The target is the heme ABC exporter ATP-binding protein CcmA from Chloroflexota.

Target sequence: MTPIIEAINITKVYDLRPVLRGVNLSLDQGERVILFGPNGAGKTTLLRIIATLIQPTMGELRLAGYPAKDYALTARGLIGVVMHSPLLYGDLTALENLRFYSRMYNLDRATREERMAEVLAAVGLKRRADDLVETFSRGMKQRLAIARAILHDPPIMLLDEPYTGLDQDAAATLDRVLTDVALEGRSILMITHNIPRGLAHADRLVILSKGRIVHDAAAKGMTPLAFSELYAEKTDMVSTR

Starting minibinder sequence: MIEQVKELLRRKGIPFTVKLDVDPDDPADIYFVTAPEKGATIAVTKSDRNQNLNLNGFVMKDVDELGRRLD

A model of the two together, with the target as the first chain:
Amino acid sequence: MTPIIEAINITKVYDLRPVLRGVNLSLDQGERVILFGPNGAGKTTLLRIIATLIQPTMGELRLAGYPAKDYALTARGLIGVVMHSPLLYGDLTALENLRFYSRMYNLDRATREERMAEVLAAVGLKRRADDLVETFSRGMKQRLAIARAILHDPPIMLLDEPYTGLDQDAAATLDRVLTDVALEGRSILMITHNIPRGLAHADRLVILSKGRIVHDAAAKGMTPLAFSELYAEKTDMVSTR
Amino acid sequence: MIEQVKELLRRKGIPFTVKLDVDPDDPADIYFVTAPEKGATIAVTKSDRNQNLNLNGFVMKDVDELGRRLD
């Protein structure tokens, strides 16, 4: 069975500073992988490489069995991305944002308006379609970012700290939307610092530290306490007694 | 903004093509600039209110940021 995502010895160097130091990571179709790690470990850089926004310095990325380098335009049609910064134009309305992305992903003109309305409704923003995104709360921006990410119906979802900056109620609302409309039926790579929420979604748990994967194992049976201790061990964070 | 993007790509020696996408139901025109050697699809929108820049689905603040992402 060919993995839907395959990162092979991925290296990334910025101005002679290594950020990723030979990362190997694969996801099977339908698998949910949660990526943990300290700030500065390279998590966002890895996700941007998998999203085909940036190229690795060395190594290879394969998406749906094809080298991403050679099939980048097609590969992007396979990927929905939610960043902690929502990738939305604040000076456009919610609907205007979705229309831009529907044209960028070459959605069929005959059905794109219906699809835009469908995804807005799915994230609870139907009545805000004509409002400028700059007037949205952070939670509303993240829900619109989900709508943007699923607009072209990708089999892969990449999420970078989707809950960051949200209060308890907004995070719960976002988690419900993710669960109901974004995660089901898709292969998922999610970066989060929220251990309980991460564990709730995970088939596998991966820890990235100092540009390297230091843990990659099934999530089944893992408790938040046990994972917190494992995380501290794998990232050289020593518990104070 | 489209001419700044073209000049950036020329300075970097990056081959590209440009296609103007016009939708009669949408006042915004979109220039799609494709640079296959960089795996890049760049969108430059022009409407009566603004111009926006996008690389591969990601919002770009300006042409300088675009240039850094293409290095």

All structures and binding effects here are computed predictions, so experiments might show something different.

The first design makes the change N52D in the binder's fourth strand, and it is predicted to be strongly damaging. Both side chains lie against target Y89, but the aspartate also brings a negative charge close to target D91. Since the shape hardly alters, the likely trouble is a carboxylate held near another on a short side chain with little freedom to move away. The starting design stays in place.

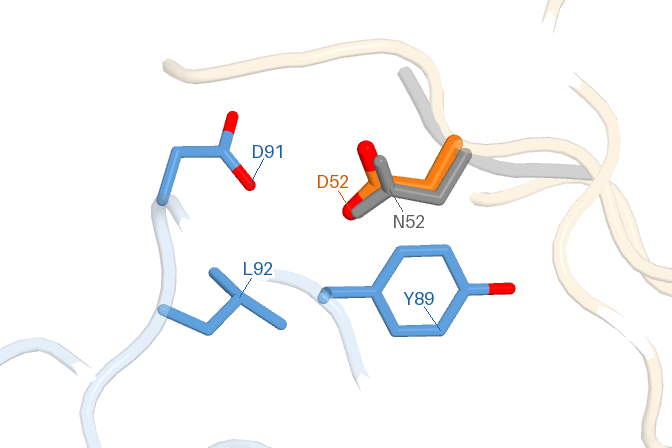
Binder change N52D beside target Y89, D91 and L92, with the old side chain in gray, the new one in orange and target residues in blue. In every panel, a dashed line is a polar contact in that particular model; some don't hold up in repeat predictions, and the text doesn't count them.

Next, D21M in the binder's first strand is paired with K38E in a loop, a combination predicted to be severely damaging. Binder D21 holds target R103 through a salt bridge and a backbone hydrogen bond, while binder K38 only grazes target Q55. The altered binder cannot be placed reliably on the target, so there are no new contacts to read. Losing the salt bridge is a plausible cause, though the two changes cannot be separated, and neither is kept.

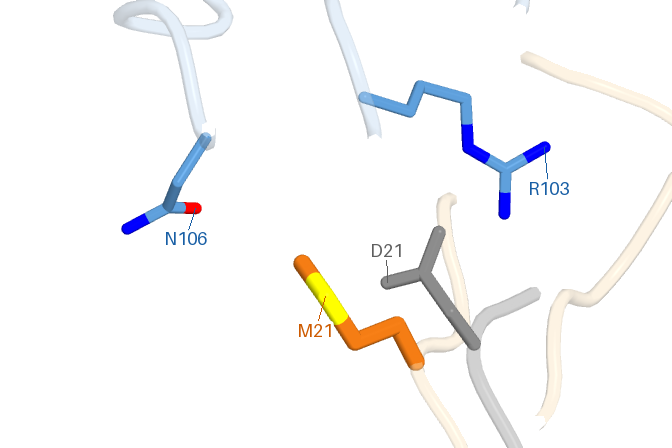
Binder change D21M with target R103 and N106.

Lengthening a binder loop residue with D26E is also predicted to be strongly damaging. The aspartate rests against target R99 and forms a salt bridge with target R103. The glutamate touches both arginines, but its salt bridge moves to R99 and its charge comes near target E113. An extra methylene seems to carry the carboxylate away from its better partner and toward a repelling one, and the starting design remains the best so far.

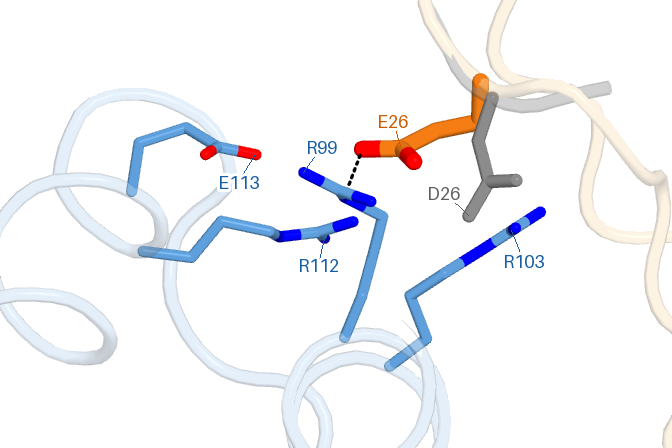
Binder change D26E among target R99, R103, R112 and E113.

The next design combines T41Q in the binder's third strand with R69Y in its second helix. Together they are predicted to be highly advantageous. Binder R69 sits near the like charge of target R48, whereas the tyrosine lies against target L53 and I54. Binder position 41 stays peripheral, brushing target L73 and R76 and, as glutamine, M104 too. Trading repulsion for hydrophobic contact looks like the main gain, although neither change is tested alone. The backbone hydrogen bond from binder G57 to target Y101 is lost along the way. This becomes the best design so far, and both changes are carried forward.

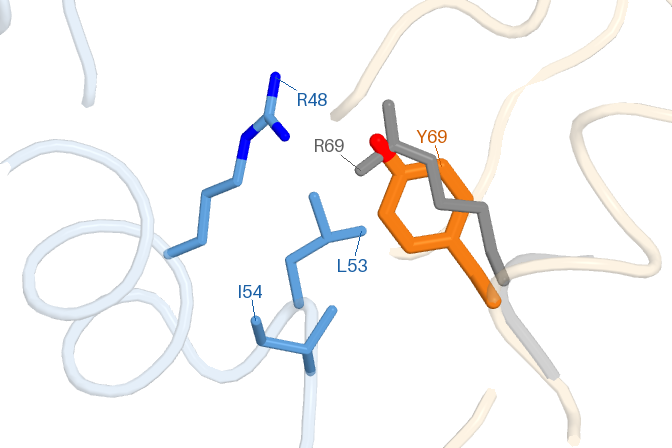
Binder change R69Y with target R48, L53 and I54.

On that background, the binder loop change F58Y is predicted to be damaging. The phenylalanine sits in a nonpolar patch made of target A51, L53, V81, M83 and L87. Tyrosine keeps the contacts with L53, M83 and L87 but loses those with A51 and V81. A hydroxyl is costly to bury without a hydrogen-bond partner, which may stop the ring from seating as fully. The binder keeps F58.

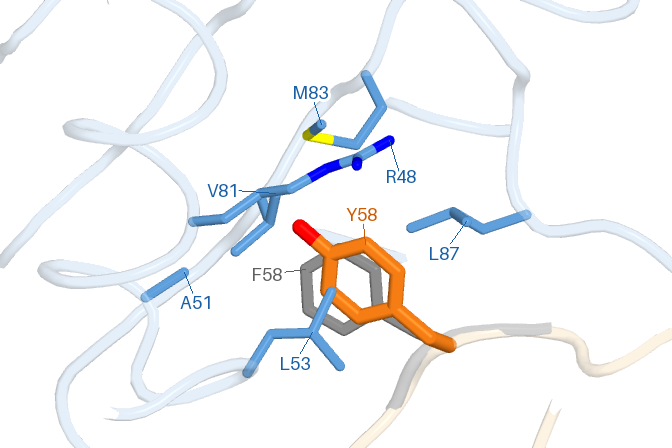
Binder change F58Y with target R48, A51, L53, V81, M83 and L87.

Trimming another binder loop residue with N50A is predicted to be tolerated, with no clear gain or loss. The asparagine lies against target D91 and hydrogen bonds to it, while alanine scarcely reaches it. That bond apparently contributes little on balance, perhaps because water can satisfy the carboxylate about as well. The change is not carried forward.

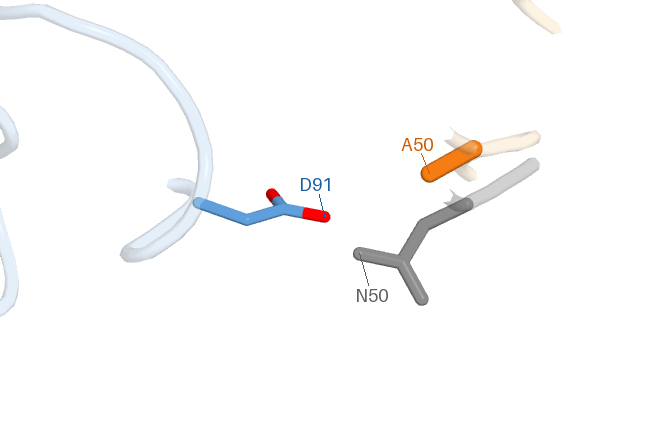
Binder change N50A beside target D91.

Back in the binder's fourth strand, N52Y is predicted to be tolerated, leaving the design about level with the best so far. The tyrosine preserves the contact with target Y89 and extends to target L92. There is evidently room for a large ring here, but the added contact brings no clear benefit, and the asparagine stays.

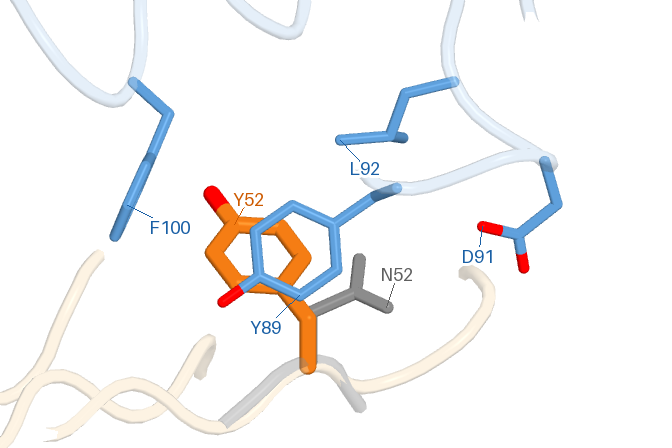
Binder change N52Y with target Y89, D91, L92 and F100.

At the same binder position, N52E is likewise predicted to be tolerated. Glutamate contacts target L92 and F100 as well as Y89, though its charge lies near target D91 and binder N50 loses its hydrogen bond to that residue. A negative charge alone therefore cannot explain the N52D result. The longer side chain may offset the repulsion through flexibility and extra packing, but the two acids are tested on different backgrounds, which limits the comparison. The best design so far is unchanged.

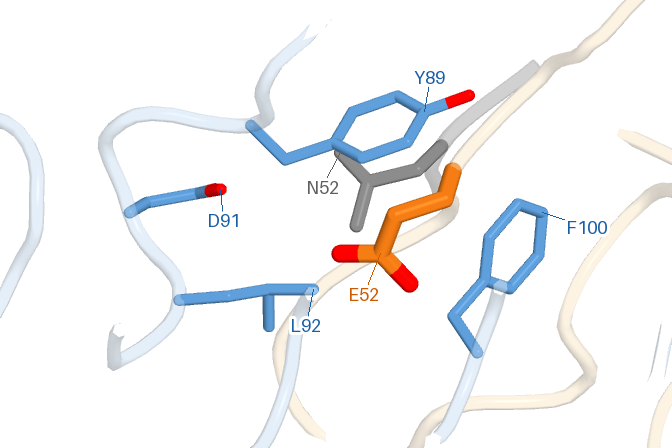
Binder change N52E with target Y89, D91, L92 and F100.

The binder loop change D25E is predicted to be tolerated, making little difference either way. The aspartate forms a salt bridge with target R109, whereas the glutamate finds no lasting partner, and binder P24 also slips off R109. These contacts appear dispensable, possibly because binder D23 already pairs with target R109 and R112. The binder retains D25.

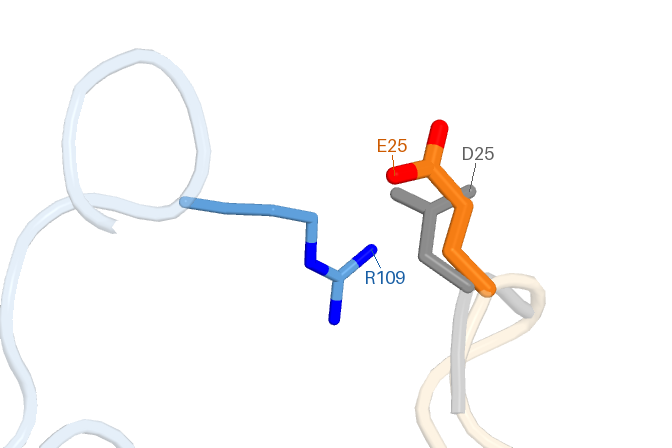
Binder change D25E beside target R109.

With N54I, in the binder's fourth strand, the effect is predicted to be severely damaging. The asparagine hydrogen bonds to target Y89 and Y101 while resting against target F100. Isoleucine offers nonpolar contact with target F100 and M104, but its side chain cannot bond to either tyrosine. The disturbance also spreads, as binder A43 loses target F100, binder N50 its hydrogen bond to target D91, and binder F58 its contact with target L87. The amide probably both satisfies the tyrosines and positions the surrounding interface, and it is kept.

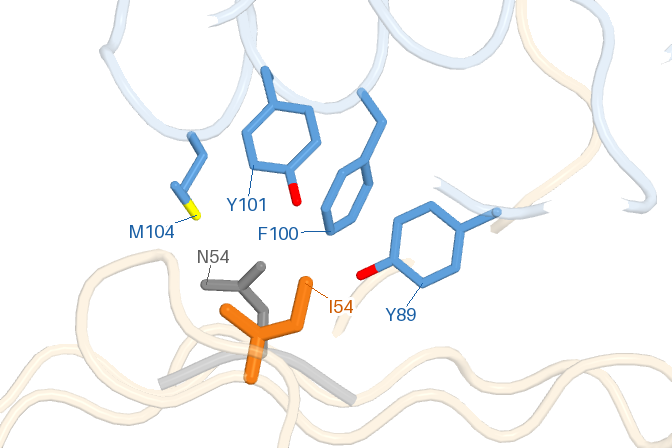
Binder change N54I among target Y89, F100, Y101 and M104.

Another design joins L55M in the binder's fourth strand with F58L in the following loop, and the pair is predicted to be damaging. Binder L55 sits against target L53, which the methionine only skims. Leucine at binder position 58 keeps target L53 but gives up A51, V81, M83 and L87. Binder Y69 also loses target L53, although binder G57 regains its backbone hydrogen bond to target Y101. Poorer coverage of the nonpolar patch is a reasonable explanation, but either change could contribute. Both are set aside.

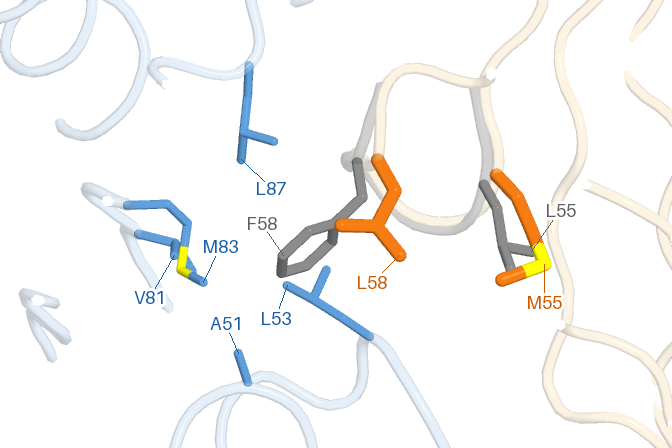
Binder changes F58L and L55M with target A51, L53, V81, M83 and L87.

Made alone, D21Y in the binder's first strand is predicted to be strongly damaging. The backbone hydrogen bond to target R103 survives, but the salt bridge disappears with the carboxylate. This suggests that the charge pair matters in its own right, and it agrees with the earlier design containing D21M. The aspartate remains.

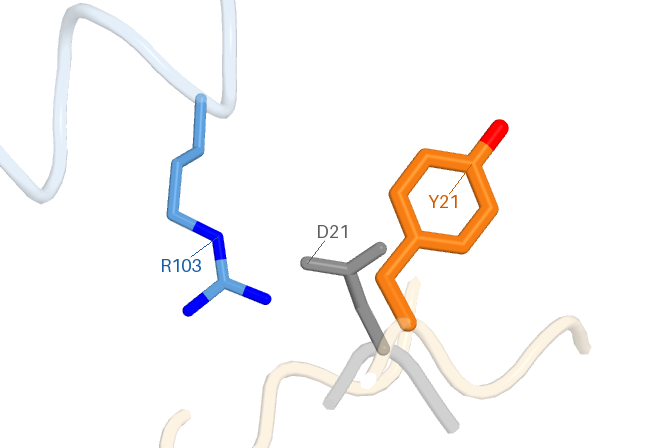
Binder change D21Y beside target R103.

D26E now returns together with K38N, both in binder loops, and the result is predicted to be damaging. Glutamate again switches its salt bridge from target R103 to R99 and approaches target E113, while binder P24 loses contact with target R109. Binder position 38 only grazes target Q55, whether as lysine or asparagine. The misplaced carboxylate is again the likely cause. The setback is smaller than with D26E alone, but the background also differs, so K38N cannot be credited with softening it. Neither change is adopted.

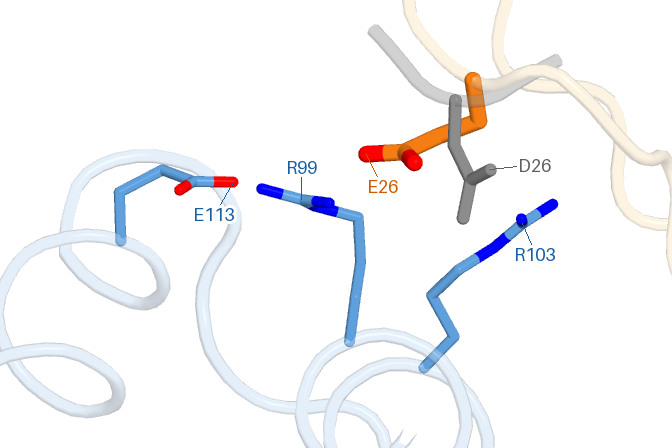
Binder change D26E with target R99, R103 and E113.

In the loop after the binder's fourth strand, V59Q is predicted to be damaging. Valine nestles against target L87, L88 and Y89. Glutamine keeps Y89 and adds a hydrogen bond to the backbone of L88, but loses the packing against both leucines. The new bond seems not to repay the lost hydrophobic contact and the cost of stripping water from an amide, and valine is retained.

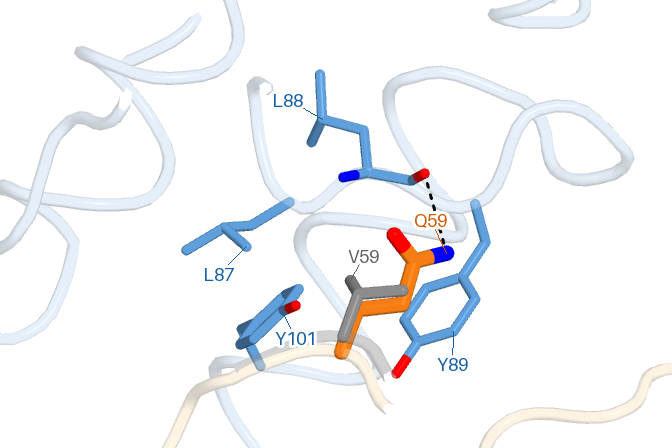
Binder change V59Q with target L87, L88, Y89 and Y101.

The change T45R, in the binder's third strand, is predicted to be advantageous. Threonine contacts target F100, and arginine keeps that contact while reaching target L92. Nearby, binder N50 and N52 also settle against L92, and N52 gains a hydrogen bond to target D91. No salt bridge appears for the arginine, so the benefit probably comes from its long side chain and the closer fit of its neighbours. The change is kept.

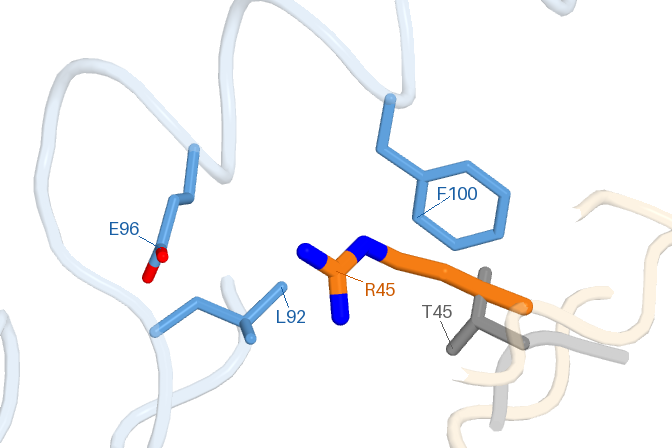
Binder change T45R with target L92, E96 and F100.

The best design overall carries T41Q, T45R and R69Y. Taken together, these changes are predicted to be highly advantageous relative to the start, and the interface is modelled with confidence.

Final minibinder sequence: MIEQVKELLRRKGIPFTVKLDVDPDDPADIYFVTAPEKGAQIAVRKSDRNQNLNLNGFVMKDVDELGRYLD

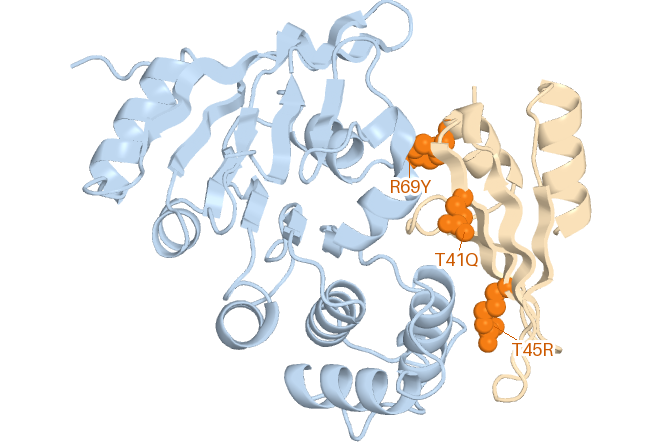
The whole final complex, with the target in pale blue, the binder in pale orange and the side chains from T41Q, T45R and R69Y as orange spheres.

For this target, the predictions favor a binder that meets R103 with precisely placed acids, namely aspartates at binder positions 21 and 26. They also favor asparagine at binder position 54 to hydrogen bond with target Y89 and Y101, phenylalanine at 58 to cover the nonpolar patch around target L53, M83 and L87, and valine at 59 against target L87, L88 and Y89. Arginine suits binder position 45, where it spans target L92 and F100. Tyrosine at binder position 69, tested only alongside glutamine at 41, is preferred to a positive charge near target R48.

Binder positions 25 and 50 look more forgiving, and 52 accepts tyrosine or glutamate. On the binder, the predictions argue against removing the charge at 21, lengthening the acid at 26, placing aspartate at 52 beside target D91, trading the amide at 54 for a hydrophobic side chain, or adding polar groups at 58 and 59. Shrinking the ring at 58 to leucine also looks unfavorable, at least in combination with L55M.